The target is a ribosomal subunit interface protein from the Bacteroidota/Chlorobiota group. The site spans a face of its β-sheet, the strand from Lys61 to Ser66, and a neighboring helix bearing Lys82, Gln86 and Leu90. All structures and binding changes here are computed, not measured.

Target: MTTEVTFRHFDAKKHPTLHDMALESADKFTQYHSTILSTHVEFTNEPEEKVVEFRVNANGKVVVASDNTDDFKKSLAGAEDKMIRQLKKLKTKTNNHDHERFAPETDKPEF

Starting nanobody: DVQLVESGGGLVNPGGSLRLSCAASGRTSRIIIMGWFRQAPGKEREFVVAIHRGGSTEDAVSLEGRFTISRDNAKNTVYLQINSLRPEDTAVYYCASFVGSPVYIVNDPSGYDYWGQGTLVTVSS

The predicted pose of the binder on its target:
């Protein structure tokens, strides 16, 4: 729905692709949960680590996933993977028909 | 291990304010997030507000911004400022912390690892 990207402790102009990559990650999250109300992506530059944090409001549940490595693009990929895994887990516990990949399922247990 | 001790509860008049404290001790460097929950008699524990170690905060929308969390890192203490108190705010207020992996759900009490004993806030009518 809405996506906000913030950069802390660095000049975003020195990393021109990070904003667009964050928006691509946020768009991917909507493929794994039908009701994404907001996504916030935060890039933080620390002396020894590059941190990326996603904060996603999935139908009222506020899920946070982060990763930190020596490279923002690696941290973004790691945090994205963690968020996608968590969103898939939430989908299997809700009646989410919109993202069932065209399988006719409604809140099935195990699916 | 982490230990959490709440304080500052009491009886207050409607429209008043109260500041609760939660002092953390033990292996506090492992804490990812600190939050406040509350439980009124006969109800389930509900999310109030939380602060991530990086300073980001999240609050329950239903509480209309009347609850604010802040932190004093030197004292390993978080504070809950409660404004415009109403009788329905009467509850036991619990501090909780999460020390696990960098993936969690902020407003789900089942994911928090350590809990305080609680402090009672009573708003008279």

Numbering is sequential along each chain, and residues are the nanobody's unless labeled as the target's. At the start, CDR3 pairs with the target strand through backbone hydrogen bonds, while CDR2 meets target Arg55. Each mutant is built on and compared with the reference, the best design so far.

## Mutant 1

Pro102Tyr/Val103Phe is predicted to weaken binding. In the reference, these CDR3 residues lie against target Ala65, Ser66, Lys82 and Gln86. The mutant has no reliable pose; two aromatic rings may crowd this junction of strand and helix.

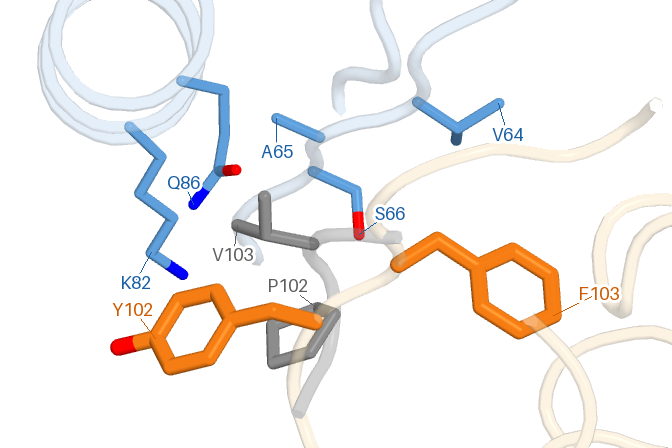
Pro102Tyr/Val103Phe near target Ser66, Lys82 and Gln86, with old side chains gray, new ones orange and target residues blue. Throughout, dashed lines are the polar contacts of just the one model drawn; the text follows the consensus of the predictions, so the two can differ.

## Mutant 2

His52Phe ranks better and becomes the reference. The CDR2 histidine only grazes target Glu53, whereas phenylalanine rests on target Arg55 and Val64. A nonpolar ring probably suits the valine and the arginine's aliphatic stem.

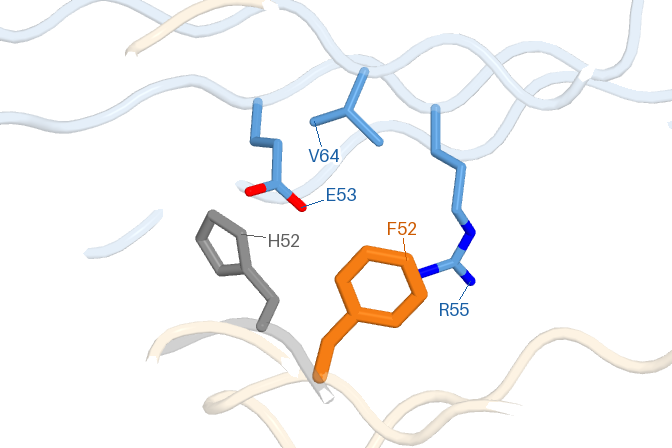
His52Phe beside target Glu53, Arg55 and Val64.

## Mutant 3

Val103Tyr ranks far worse. Valine nestles among target Ala65, Lys82 and Gln86, but with tyrosine the complex cannot be modeled with confidence. Together with mutant 1, this suggests too little room for a ring.

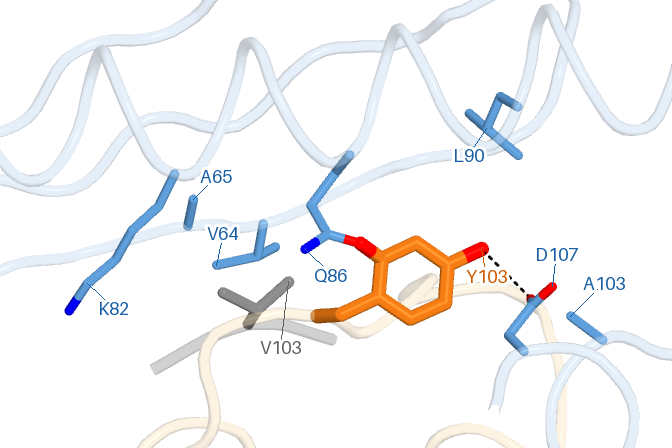
Val103Tyr near target Ala65, Lys82 and Gln86.

## Mutant 4

Tyr104Asn/Asn107Pro is predicted to weaken binding greatly. Tyr104 pairs with and covers target Val64, and Asn107 hydrogen-bonds to the backbone of target Gly60 and Val62. No dependable pose remains. Lost nonpolar surface or proline's inability to donate hydrogen bonds could be responsible.

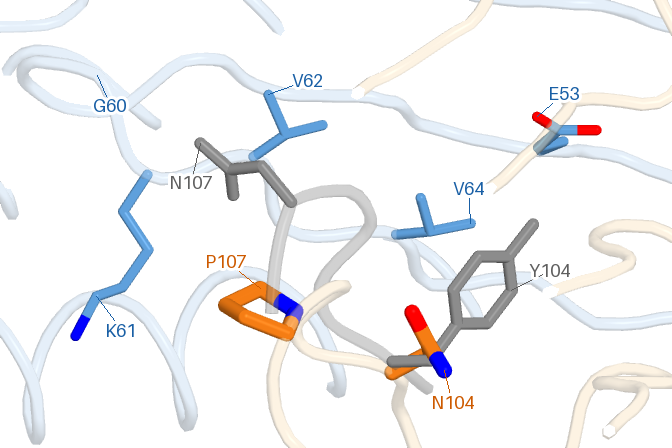
Tyr104Asn/Asn107Pro near target Gly60, Val62 and Val64.

## Mutant 5

With Glu58Lys/Asn107Gln, the design ranks far worse and its placement is uncertain. Lysine replaces a CDR2 salt bridge to target Arg55 with likely repulsion, though the longer amide at 107 may also contribute.

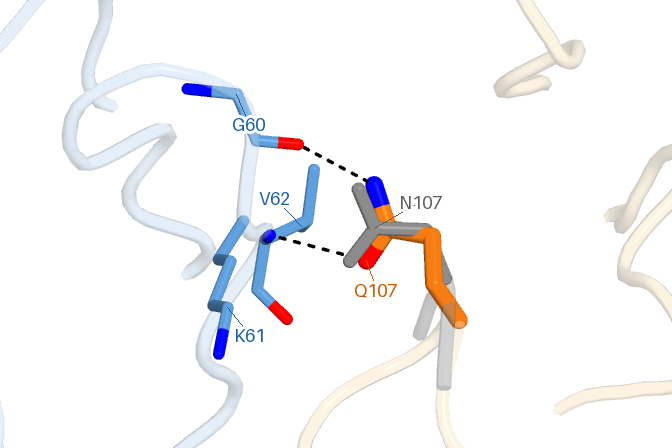
Asn107Gln beside target Gly60, Lys61 and Val62.

## Mutant 6

Phe52Tyr/Tyr104Lys sharply weakens predicted binding. Both original rings touch target Val64, and the mutant yields no trustworthy pose. An added hydroxyl or a positive charge may be unwelcome on this nonpolar patch.

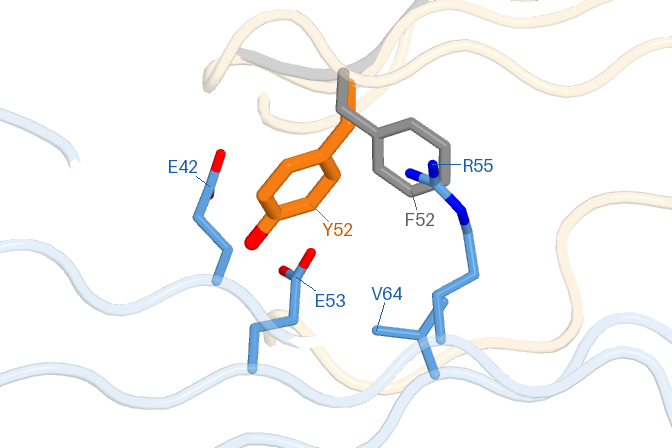
Phe52Tyr, laid onto the earlier design's pose, near target Arg55 and Val64.

## Mutant 7

Asn107Arg ranks far worse, with no convincing bound arrangement. Asparagine's compact amide bonds to the backbone of target Gly60 and Val62. Arginine is probably too long for that role, and would bring positive charge near target Lys61.

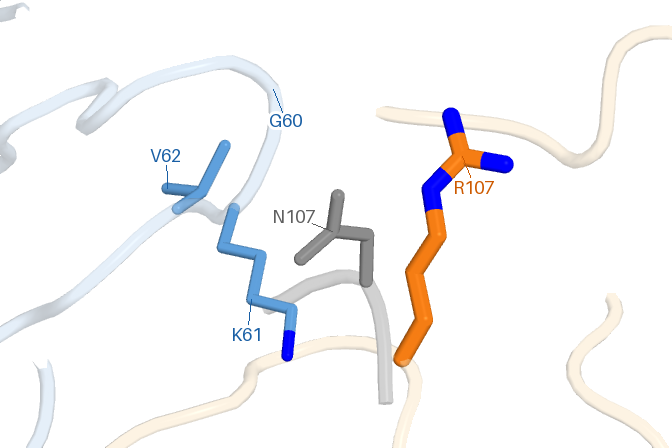
Asn107Arg beside target Gly60, Lys61 and Val62.

## Mutant 8

Val103Ala/Tyr104Phe is predicted to weaken binding. Alanine keeps contact with target Gln86 but loses Ala65 and Lys82. Phenylalanine retains the backbone bond to target Val64 without the side-chain packing. New contacts from Ile105 and Val106 apparently do not compensate.

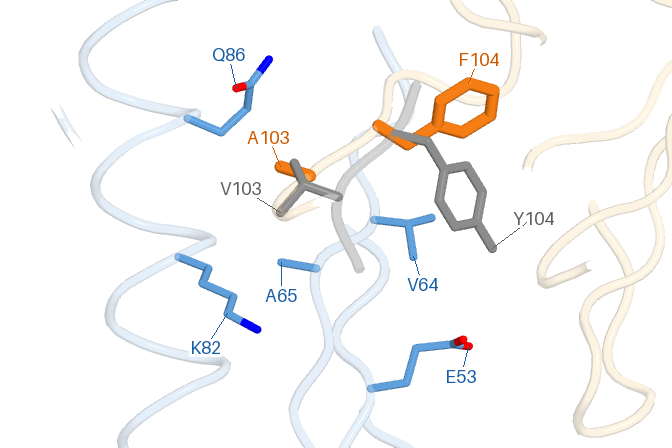
Val103Ala/Tyr104Phe near target Val64, Ala65, Lys82 and Gln86.

## Mutant 9

Pro102Gly/Asn107Gln ranks better, and both swaps carry forward. Glycine keeps the backbone pairing with target Ser66 and adds a hydrogen bond to it, perhaps because it has the amide hydrogen that proline lacks. Glutamine retains the bond to target Val62, loses that to Gly60 and leans on Lys61. Its acceptance here points toward Glu58Lys as the problem in mutant 5.

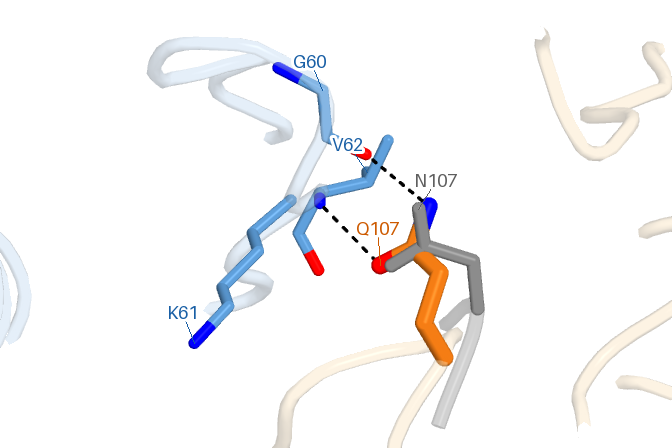
Asn107Gln alongside target Gly60, Lys61 and Val62.

## Mutant 10

Gly54Asp is predicted to strengthen binding and is kept. The CDR2 glycine has no consistent contact, whereas aspartate forms a salt bridge with target Arg55. That attraction appears to outweigh the nearby like charge of target Glu42. Ser101 also settles against target Ser66.

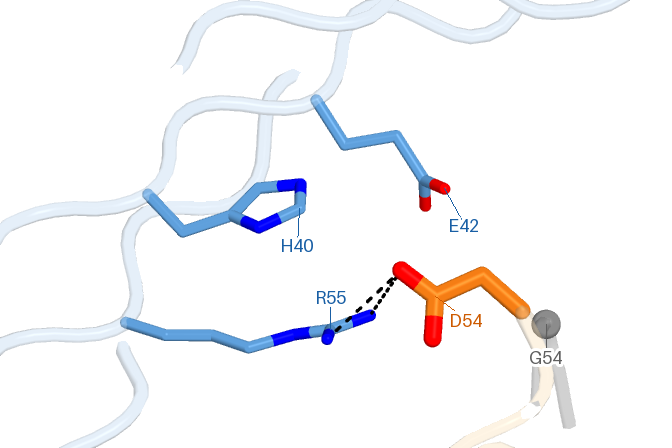
Gly54Asp near target His40, Glu42 and Arg55.

## Mutant 11

Ser101Gly/Ile105Val ranks worse. Glycine exchanges serine's packing on target Ser66 and hydrogen bond to Asn68 for backbone bonds to target Ser66 and Lys82. Valine, like isoleucine, only brushes the target. Gly102 loses a bond to target Ser66 and Val103 its contact with target Lys82, suggesting a less snug loop.

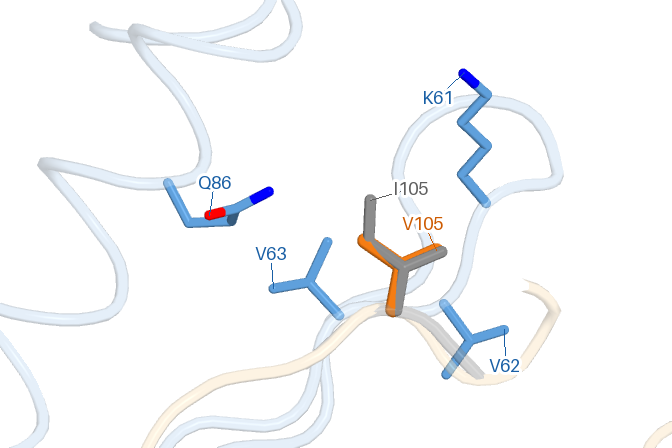
Ile105Val, with the old binder laid onto the new pose, near target Lys61, Val63 and Gln86.

## Mutant 12

Ile33Gly/Gly100Glu ranks better and becomes the reference. Position 33, in CDR1, makes no lasting contact either way. Glu100 reaches target Val51, despite the like charges of target Glu46 and Glu49. Ile32 now touches target Glu53 and Arg53 forms a salt bridge with target Glu42, while Phe52 leaves target Val64. The gain may reflect this wider adjustment, and neither swap can be credited alone.

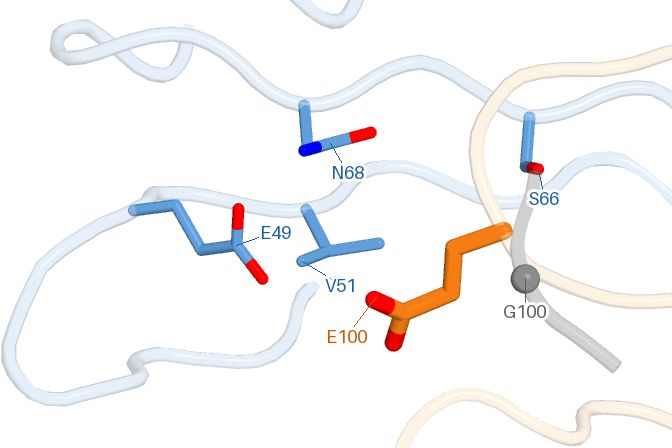
Gly100Glu near target Glu49, Val51 and Ser66.

## Mutant 13

Ile105Val leaves predicted binding about unchanged and is not kept. Isoleucine now touches target Gln86 and Leu90; valine reaches only the former, while Ser101 gains a backbone bond to target Lys82. The Leu90 contact seems dispensable.

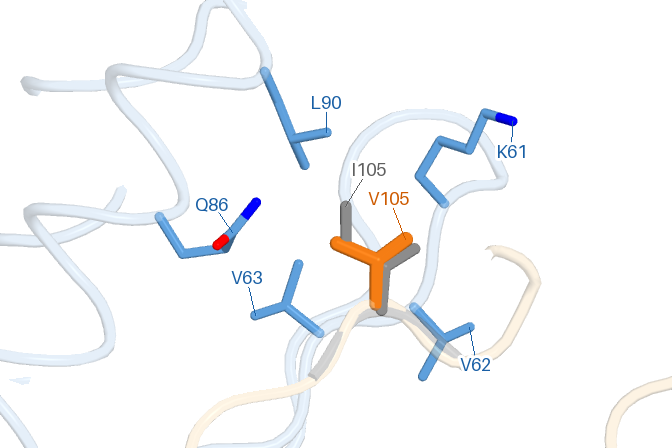
Ile105Val beside target Gln86 and Leu90.

## Mutant 14

Ser101Gly/Tyr112Trp is predicted to strengthen binding, and both swaps are retained. Glycine bonds to target Ser66 and Lys82 through its backbone, taking over serine's link to the lysine. Neither CDR3 ring at 112 steadily touches the target, so the contacts do not clearly explain the gain. Given mutant 11, glycine's effect may depend on its surroundings.

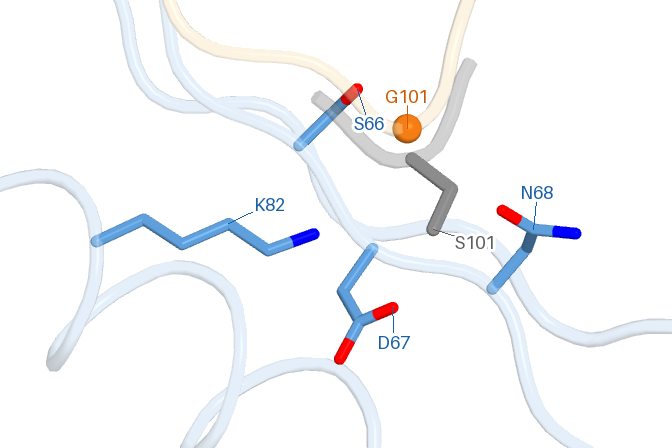
Ser101Gly near target Ser66, Asn68 and Lys82.

## Mutant 15

Asp54Pro/Asp108Glu ranks worse. Proline gives up the salt bridge to target Arg55 for contact with target His40. In CDR3, glutamate forms a salt bridge with target Lys61 that the shorter aspartate does not. In line with mutant 10, the Arg55 pairing seems the more valuable.

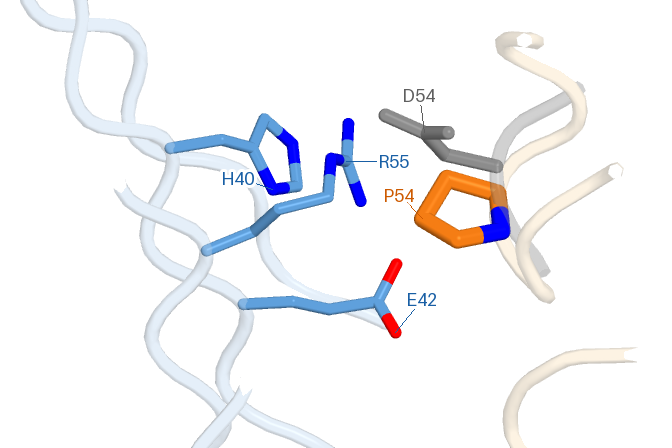
Asp54Pro near target His40, Glu42 and Arg55.

## Mutant 16

Phe52Leu/Asp108Gly weakens predicted binding. Leucine still lies on target Arg55, and position 108 has no regular contact before or after. However, Arg53 loses its salt bridge to target Glu42 and Val103 its contact with target Lys82. The smaller side chain or the more flexible loop may shift the fit.

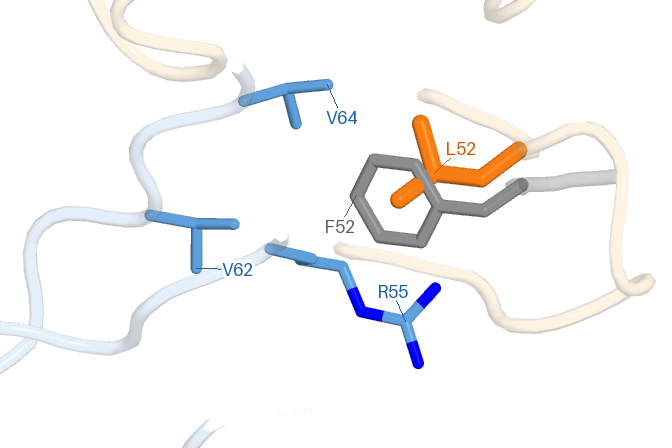
Phe52Leu near target Arg55, Val62 and Val64.

## What the target favors

The best design is mutant 14, which ranks far better than the start and has a confidently predicted interface. It carries Ile33Gly, His52Phe, Gly54Asp, Gly100Glu, Ser101Gly, Pro102Gly, Asn107Gln and Tyr112Trp.

Final nanobody: DVQLVESGGGLVNPGGSLRLSCAASGRTSRIIGMGWFRQAPGKEREFVVAIFRDGSTEDAVSLEGRFTISRDNAKNTVYLQINSLRPEDTAVYYCASFVEGGVYIVQDPSGWDYWGQGTLVTVSS

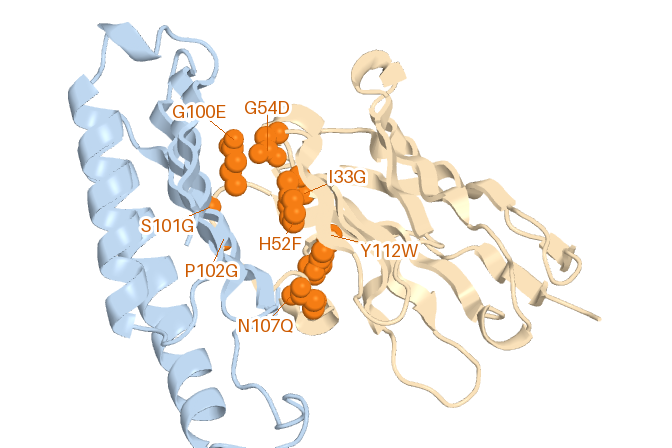
The final complex, with the target pale blue, the nanobody pale orange and side chains that differ from the start as orange spheres.

The predictions favor a CDR3 whose backbone at 102, 104 and 106 pairs with target Ser66, Val64 and Val62. Along it, they favor a compact valine at 103, tyrosine at 104 and a neutral amide at 107, while 105 accepts isoleucine or valine. Glu100, Gly101 and Gly102 fit, though each arrived with another swap. In CDR2, they favor surrounding target Arg55 with phenylalanine at 52, aspartate at 54 and a hydrogen-bonding serine at 56.

They disfavor aromatic bulk at 103 and arginine at 107. On the weaker evidence of paired swaps, they also argue against alanine at 103, replacing Phe52 or Tyr104, proline at 54 or 107, and positive charge at 58.